# Mutating a nanobody against a *Nitrosomonas halophila* phospholipid transport protein

The starting design was a 118-residue nanobody seated against a largely helical face of its target, the phospholipid transport system transporter-binding protein of *Nitrosomonas halophila*.

Target sequence: MTDGLENSVSVADDQLIVDGPILFENVMRVMQAGVVRIGGRRLEVDFTHVTEVDSSAVSMLLEWLRTAQAKGCQLRLVNLPENLRSLIKLYDVVDLLPLDDRNPS

Starting nanobody: QVQLVETGGGLVQPGGSLKLSCAASGSISSLLYMGWYRQAPGKQRELVATMLRDGPMFSEDSVKGRFTISRDNAKNTVYLQMNSLKPEDTAVYYCNALRGGRGLYDYWGQGTQVTVSS

The two are predicted to dock like this:
Amino acid sequence: MTDGLENSVSVADDQLIVDGPILFENVMRVMQAGVVRIGGRRLEVDFTHVTEVDSSAVSMLLEWLRTAQAKGCQLRLVNLPENLRSLIKLYDVVDLLPLDDRNPS
Amino acid sequence: QVQLVETGGGLVQPGGSLKLSCAASGSISSLLYMGWYRQAPGKQRELVATMLRDGPMFSEDSVKGRFTISRDNAKNTVYLQMNSLKPEDTAVYYCNALRGGRGLYDYWGQGTQVTVSS
């Protein structure tokens, strides 16, 4: 039995739901949980329940993006909290990250 | 193009220390972060530590408190200080860099062997 549910990531076929804070103390666990899920055709990561972030969350997003590119996985990031969007802008990576739904159909 | 050259690996006794270096050269003006991964025999490559440009360090739980990543931006070099080494740390250690721009580009060094054995 895994402890992957605490501060946690919930999984479905092509969805990853992130709960609680993403701070430098726990970001490695959240990052690794996402990396193991990036392997199918696509993955949607839902940030609706994220409570708090710091700049380590940007490192996590970049690791997920590189993994998705390497595996040909279409990554989508949805419902990002406002402070995470501000950090993404601060590090000048807005144009690299898949922040909007780009599926026209 | 980015080239990464790792140095500093070797044989060390349990409890010992090593410092790995990774020098980046080439088209390095837009590097986003650099990090260290390792691959032990028969295992998949795993993240050890990573660092955003001017950002905080992150490391895997099994090395937390023992390994420290640092960066010399003037030399475009990232270091991994490894203390209190254990036989479980035996692996090939790879430097990685991520470059931004019109796309995301991923670069890997050729690796340096670290062996922890009595």
């Amino acid at each position: 039995m895994t402890d992957g549910l605490e501060n946690s990531v919930s999984v479905a076929d092509d969805q990853l739901i992130v709960d609680g804070p993403i701070l430098f103390e726990n970001v490695m666990r959240v990052m690794q949980a996402g990396v193991v899920r990036i392997g199918g055709r696509r993955l949607e990561v839902d940030f609706t329940h994220v409570t708090e972030v710091d700049s380590s969350a940007v490192s996590m997003l970049l690791e997920w993006l590189r993994t998705a590119q390497a595996k040909g996985c279409q990554l989508r990031l949805v419902n990002l909290p406002e402070n995470l969007r501000s950090l993404i802008k601060l590090y000048d990576v807005v144009d690299l990250l898949p922040l909007d739904d780009r599926n026209p159909s | 193009q980015v080239q990464l050259v790792e140095t500093g690996g070797g044989l060390v006794q349990p409890g010992g220390s090593l410092k790995l270096s990774c020098a980046a050269s080439g088209s390095i003006s837009s590097l986003l972060y650099m990090g260290w991964y390792r691959q032990a025999p028969g295992k998949q490559r795993e993240l050890v530590a990573t660092m955003l440009r001017d950002g905080p360090m992150f490391s895997e739980d099994s090395v937390k408190g023992r390994f420290t990543i640092s960066r010399d931006n003037a030399k475009n070099t990232v270091y991994l200080q490894m203390n209190s080494l254990k036989p479980e740390d035996t692996a090939v250690y790879y430097c990685n860099a991520l470059r931004g721009g019109r796309g995301l580009y991923d670069y890997w060094g050729q690796g340096t062997q670290v062996t922890v054995s009595s």

All structures and binding outcomes here were computed, not measured. Residues are numbered sequentially along each chain, not by an antibody scheme.

In CDR1, L32 rested on target L62 and V93, while Y33 lay against L62 and, like framework Y37, hydrogen-bonded to target E63. In CDR2, L52 met target V58 and Y91, and F58 covered target F24, V27, M28, S56 and S59. Framework L47 and E60 also reached M28. CDR3 gathered around target R66 through N96, L98, L104 and a salt bridge from D106, with L104 extending to target L65 and Q69.

## Step 1: L52F/L104F/D106F

With L52F/L104F/D106F applied, binding was predicted to go down, and the starting sequence remained the working design. The variant could not be placed reliably on the target, so its contacts were unknown. Phenylalanine cannot replace the salt bridge from binder D106 to target R66, and the other rings may have fitted poorly where the leucines had sat.

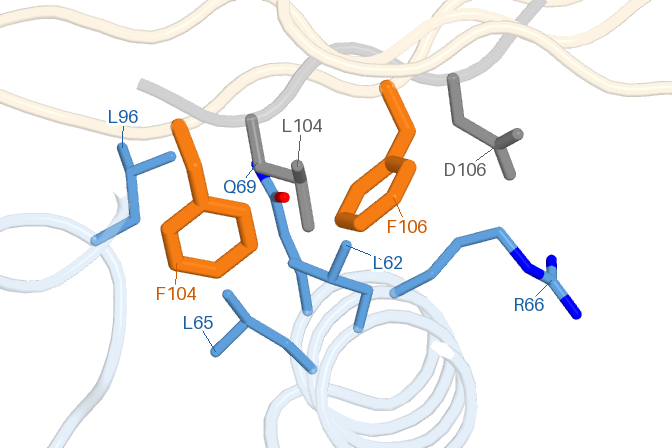
L104F and D106F near target L62, L65, R66, Q69 and L96, with old side chains gray, new ones orange and target residues blue. Here and below, any dashes link polar atoms that lie close in one sampled model; the description keeps to bonds found in a majority of the models.

## Step 2: Y33R/G101V

The binder bearing Y33R/G101V was predicted to engage the target far more tightly, and it became the working design. Where tyrosine had offered target E63 a hydrogen bond, R33 formed a salt bridge, and it also hydrogen-bonded to the side chain and backbone of target S59. This apparently outweighed the nearby positive charge of target R66 and the loss of binder N96's hydrogen bond to that residue. Binder V101 made no consistent contact, so arginine was the likelier contributor, although the mutations were not separated.

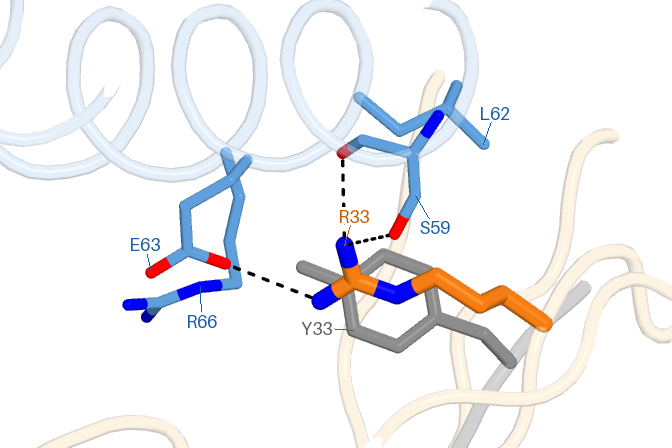
Y33R with target S59, L62, E63 and R66.

## Step 3: L32Y/P56M

The binder was changed by L32Y/P56M. What followed was impaired predicted binding, and neither mutation was kept. Binder L32 had touched target V93; tyrosine added D92 and L96, including a hydrogen bond to the D92 backbone. Binder M56 reached target S55, whereas proline had only grazed Y91. These added contacts did not explain the decline.

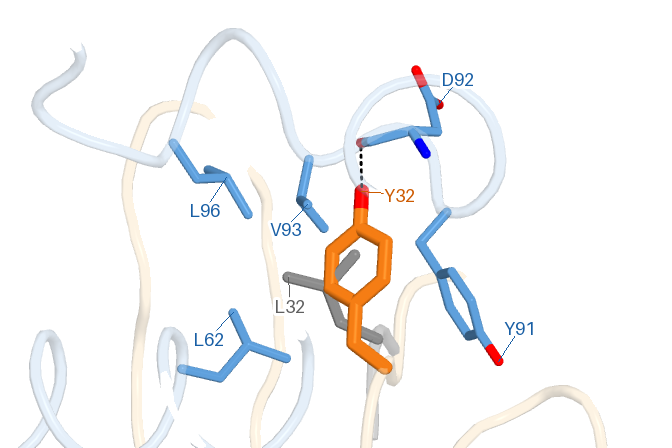
L32Y among target L62, Y91, D92, V93 and L96.

## Step 4: R33N/G103L

When R33N/G103L was applied, computed binding went down, and the working design stood. Binder N33 still hydrogen-bonded to target S59 and E63, but a neutral amide cannot form a salt bridge, which suggested that the charge mattered. Binder L103 only brushed target L96, as glycine had. Elsewhere, binder K64 gained a hydrogen bond to the backbone of target E25, while binder R53 lost one to that of Y91.

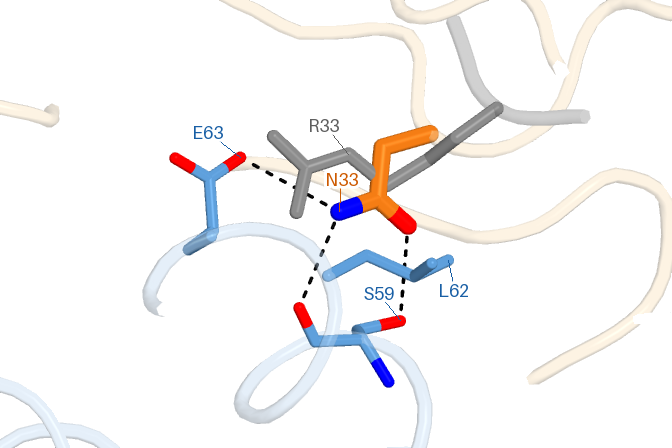
R33N beside target S59, L62 and E63.

## Step 5: R33Y/S59D

The binder bearing R33Y/S59D was modelled as holding far less tightly than the working design and was set aside. No dependable binding arrangement emerged. Restoring tyrosine removed the charge that had paired with target E63, a plausible cause, but the aspartate at binder position 59 also introduced an acid near the hydrophobic target F24.

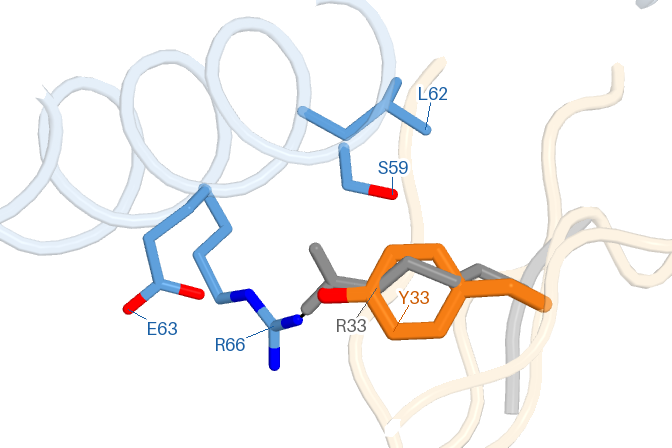
R33Y with target S59, L62, E63 and R66.

## Step 6: R33F/G55V/L98R

Changing the binder by R33F/G55V/L98R brought a large predicted impairment, and the set was dropped. The complex was too uncertain to read contacts from. Chemically, binder F33 could not hydrogen-bond to target S59 or E63, and R98 put a positive charge where leucine had leaned on target R66. Either could have hurt, and the effect of G55V, at the fringe near target Y91, could not be distinguished.

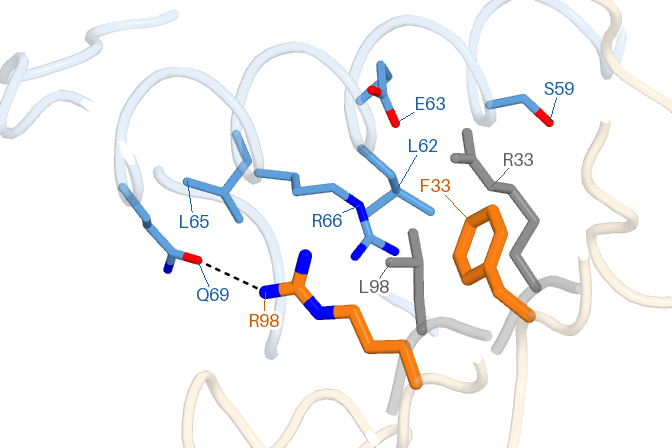
L98R and R33F with target S59, L62, E63, L65, R66 and Q69.

## Step 7: G55V/F58P/G103T

With G55V/F58P/G103T applied, binding was predicted to go up, and all three mutations entered the working design. Binder F58 had by now been resting only on target F24, whereas the compact proline ring met both F24 and V27. Binder V55 and T103 made just glancing contacts. Elsewhere, binder L47, M57 and L104 gained contact with target E63, S56 and L96 respectively, while binder L52 left target S59. The gain may therefore have come from a small reseating of the whole nanobody.

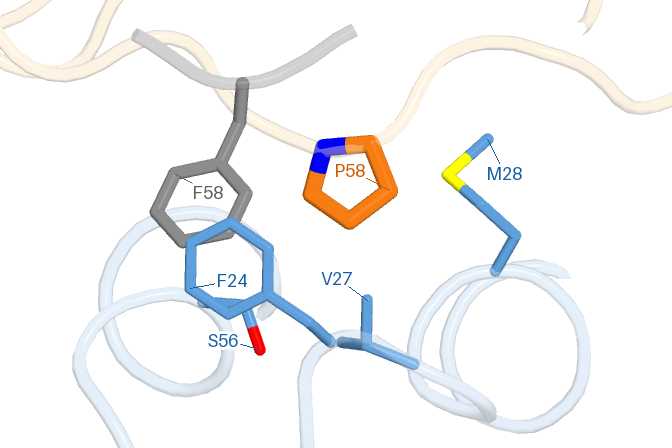
F58P near target F24, V27, M28 and S56, with the old binder laid onto the new pose.

## Step 8: L31F/D106E

The binder bearing L31F/D106E was predicted to engage more tightly, and both mutations were carried forward. Binder position 31 had no lasting target contact before or after. E106 kept the salt bridge and packing that aspartate had made with target R66, and its extra methylene may have eased that pairing. Binder R33 gave up its hydrogen bond to the target S59 backbone but settled against L62 and E63, and binder L52 regained S59. Neither mutation could be credited alone.

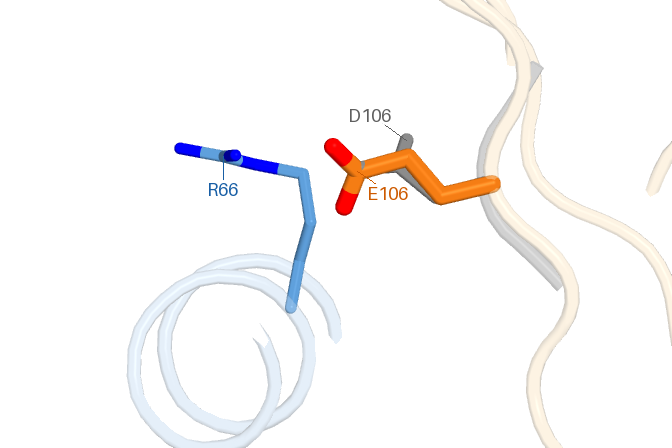
D106E beside target R66.

## Step 9: P56A/L104M/E106D

The binder was changed by P56A/L104M/E106D. Predicted binding suffered, so the working design was retained. Binder D106 still touched target R66 but made no salt bridge in this model. M104 kept target L65, R66 and the backbone hydrogen bond to Q69, while trading packing against L96 for Q69. Binder A56 stayed as marginal as proline, so the CDR3 changes seemed the likelier cause.

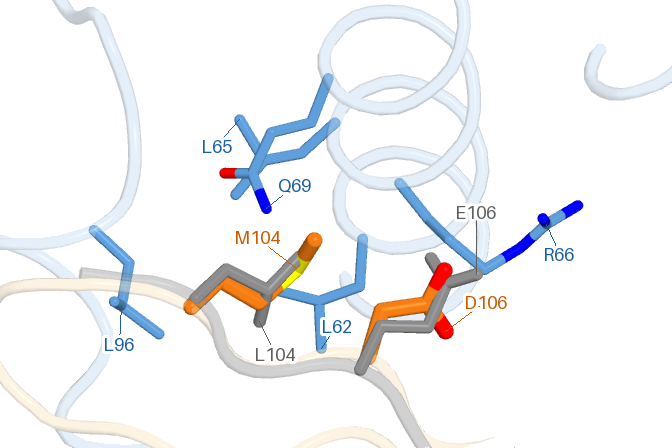
L104M and E106D with target L62, L65, R66, Q69 and L96.

## Step 10: R33L/P58F

When R33L/P58F was applied, computed binding fell sharply, and the pair was discarded. Binder L33 only skimmed target S59 and L62, without arginine's hydrogen bond or its salt bridge to E63. The restored F58 grazed target M28 instead of taking proline's place on F24 and V27. Binder Y37 and L47 also lost their packing against E63, so both patches appeared to loosen.

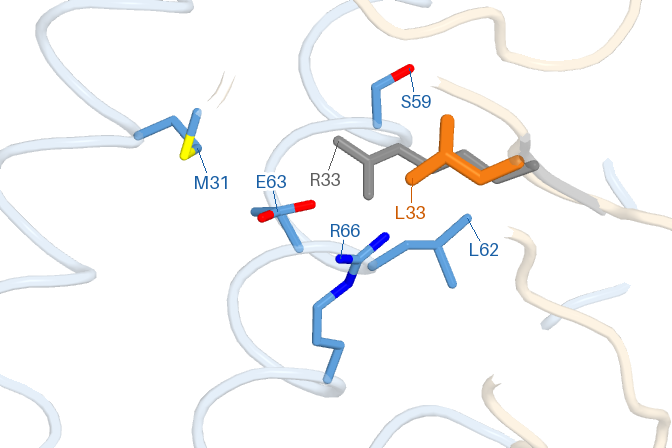
R33L with target M31, S59, L62, E63 and R66.

## Step 11: R33F/E106D

The binder bearing R33F/E106D was predicted to hold far less tightly and was not adopted. F33 lay against target S59 and L62 but offered nothing to the E63 carboxylate. Binder D106 did keep a salt bridge to target R66 this time, which pointed to the missing arginine as the main cost. Hydrophobic contact seemed a poor substitute for its polar interactions.

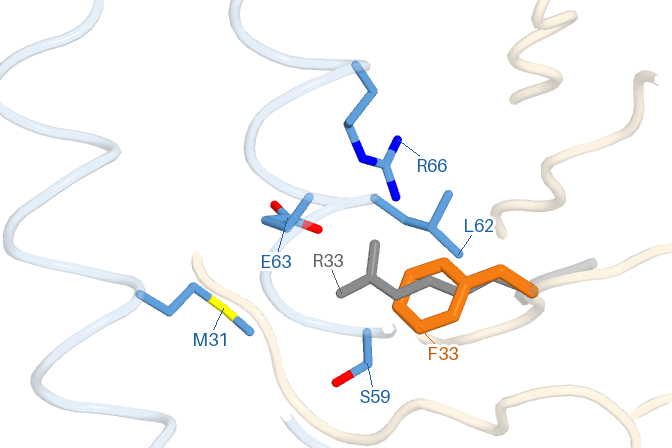
R33F among target M31, S59, L62, E63 and R66.

## Step 12: L52W/P58M

Changing the binder by L52W/P58M impaired modelled binding, and neither mutation stayed. W52 kept leucine's contacts with target V58, S59 and Y91 and spread onto S55 and L62. Binder R33 meanwhile lost its hydrogen bond to S59 and its contact with L62, as though the indole had crowded it. Binder M58 also gave up target F24 and V27, only brushing M28.

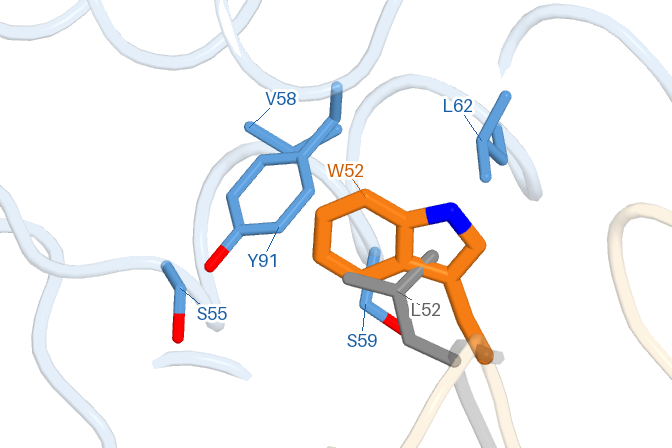
L52W with target S55, V58, S59, L62 and Y91.

## Step 13: R33P/R102T

With R33P/R102T applied, binding was predicted to drop steeply, leaving the working design in place. Binder P33 retained contact with target L62 but had no means of bonding to S59 or E63. Binder L52 and R53 lost packing against target S59 and Y91 respectively. Binder position 102 hardly reached target D95 and L96 with either residue, so position 33 was again the stronger suspect.

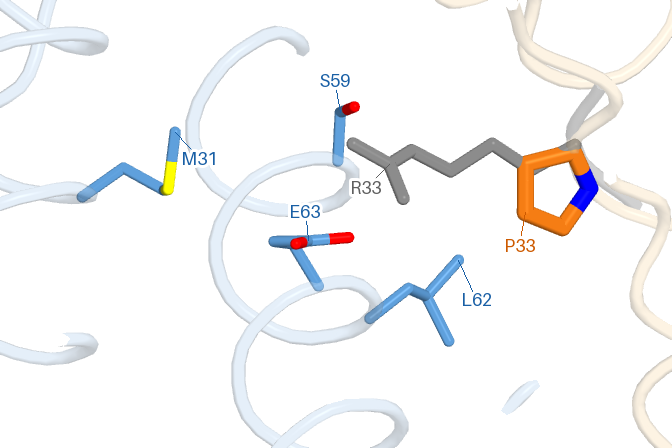
R33P near target M31, S59, L62 and E63.

## Step 14: L32F/V101M

The binder bearing L32F/V101M was expected to engage about as tightly as the working design, which it did not replace. F32 widened leucine's contact with target V93 to include L62 and L96, while binder L104 shifted its packing from L96 to Q69. Binder M101, like valine, stayed at the edge of target D95 and L96. The ring may have redistributed contact more than it added any of value.

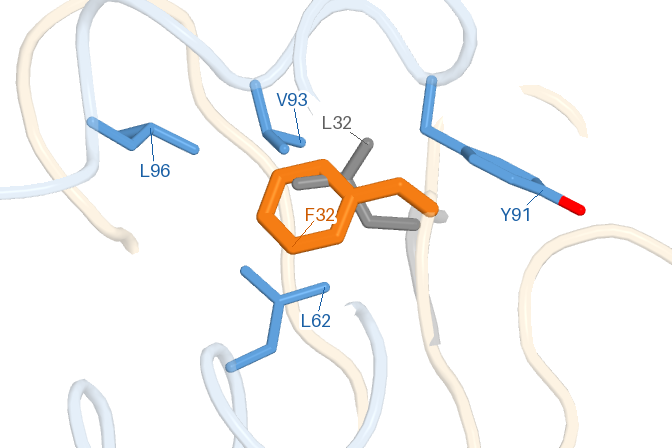
L32F with target L62, Y91, V93 and L96.

## Step 15: L98Q/R102N

The binder was changed by L98Q/R102N. What followed was a large loss of predicted binding, and the pair was dropped. Binder L98 had lain against target R66, whereas glutamine scarcely reached it, and binder L104 lost its R66 contact as well. Binder N102 remained peripheral. Arginine has a long aliphatic stem, and R66 probably benefited from nonpolar neighbours as well as a counter-charge.

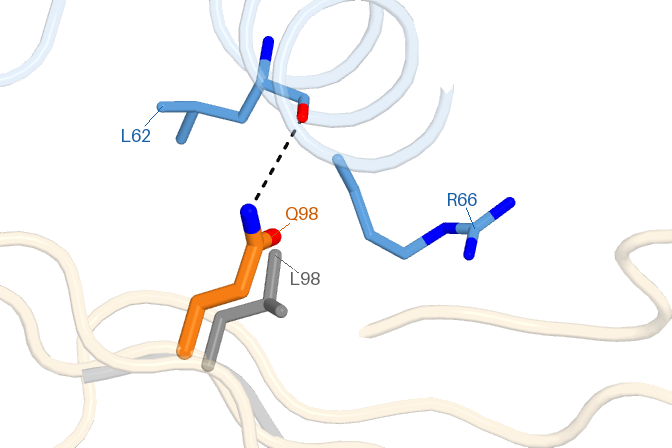
L98Q beside target L62 and R66.

## Step 16: L32I/L104N

When L32I/L104N was applied, computed binding went far down, and neither mutation was retained. Binder L104 had covered target L65, R66 and L96, with its backbone bonded to Q69; the polar asparagine made no persistent contact at all. Binder L98 also came away from R66, and I32 only skimmed target L62, V93 and L96. Losing a hydrophobic anchor in CDR3 was a likely cause, though L32I may have contributed.

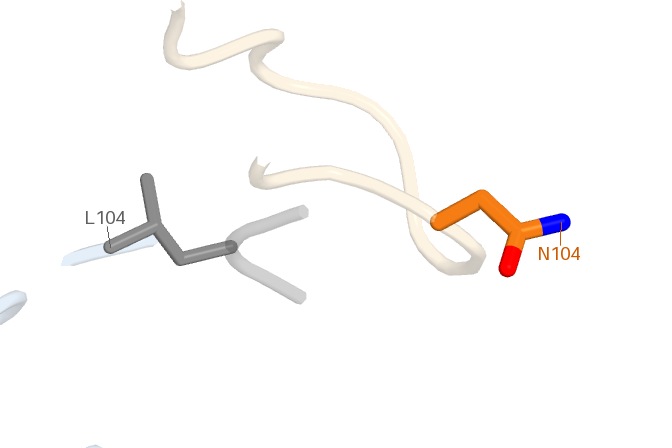
L104N, with the old binder laid onto the new pose and no target residue close enough to draw.

## Step 17: N96R/L104D

The binder bearing N96R/L104D was predicted to engage far less tightly and was rejected. Its position on the target was unresolved, leaving only chemical inference. D104 put a carboxylate where leucine had met target L65 and L96, and binder R96 added a positive charge near target R66.

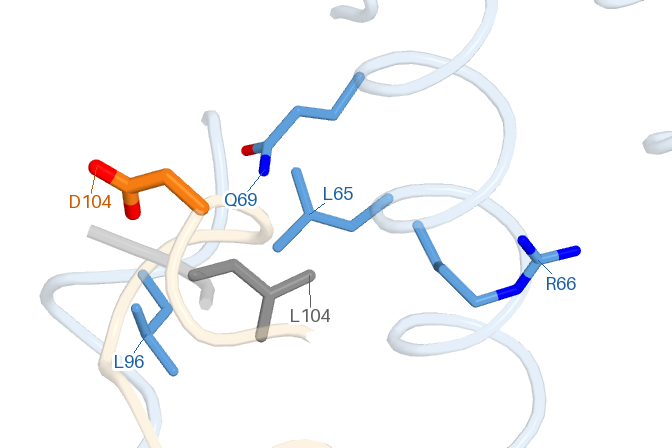
L104D with target L65, R66, Q69 and L96, the variant laid onto the earlier design's pose.

## Step 18: R33L/P58F/V101G

Changing the binder by R33L/P58F/V101G severely impaired predicted binding, and the working design stood. No trustworthy model of the complex was obtained. R33L/P58F had already fared badly in step 10, probably through losses at target E63, F24 and V27, and returning binder position 101 to glycine did not rescue the pair.

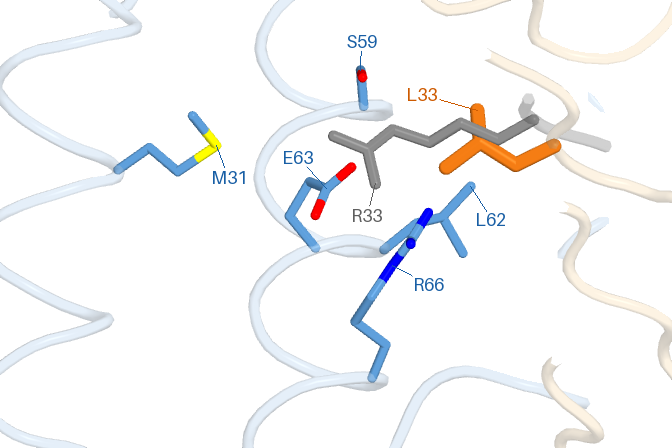
R33L near target M31, S59, L62, E63 and R66.

## The final design and what the target favors

The best design came from step 8 and carried L31F/Y33R/G55V/F58P/G101V/G103T/D106E. It had a confidently modelled interface and was predicted to bind far better than the start.

Final nanobody: QVQLVETGGGLVQPGGSLKLSCAASGSISSFLRMGWYRQAPGKQRELVATMLRDVPMPSEDSVKGRFTISRDNAKNTVYLQMNSLKPEDTAVYYCNALRGVRTLYEYWGQGTQVTVSS

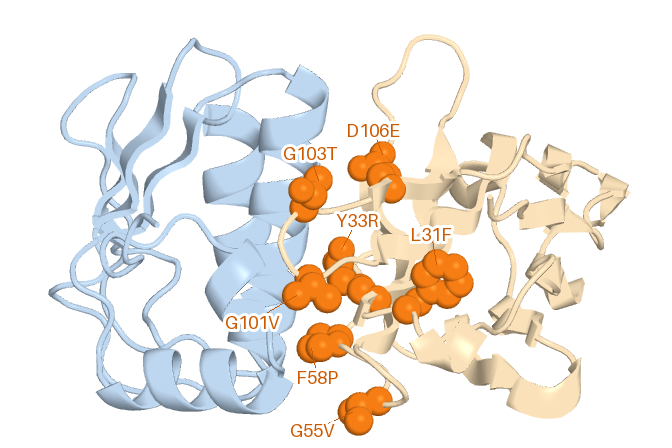
The whole final complex, with the target pale blue, the binder pale orange and side chains that differ from the start as orange spheres.

No mutation was tried alone, so individual preferences remain inferences. The predictions most consistently favored arginine at binder position 33, long enough to lie along target L62 while bonding to S59 and pairing with E63. Every variant that replaced it lost ground, least severely the one with asparagine, which kept the hydrogen bonds.

Around target R66, they favored leucines at binder positions 98 and 104 and an acid at 106, probably glutamate, with framework Y37 hydrogen-bonding to both E63 and R66. In CDR2 they favored modest nonpolar side chains: L52 against target V58, S59 and Y91, and P58 against target F24 and V27, supported by binder R53 on Y91 and M57 on F24, S56 and S59.

The predictions argued against polar or charged replacements for the CDR3 leucines and against positive charge at binder positions 96 or 98. They also gave no reason to put larger rings at binder positions 32 or 52, where variants touched more of the target without any gain in predicted binding.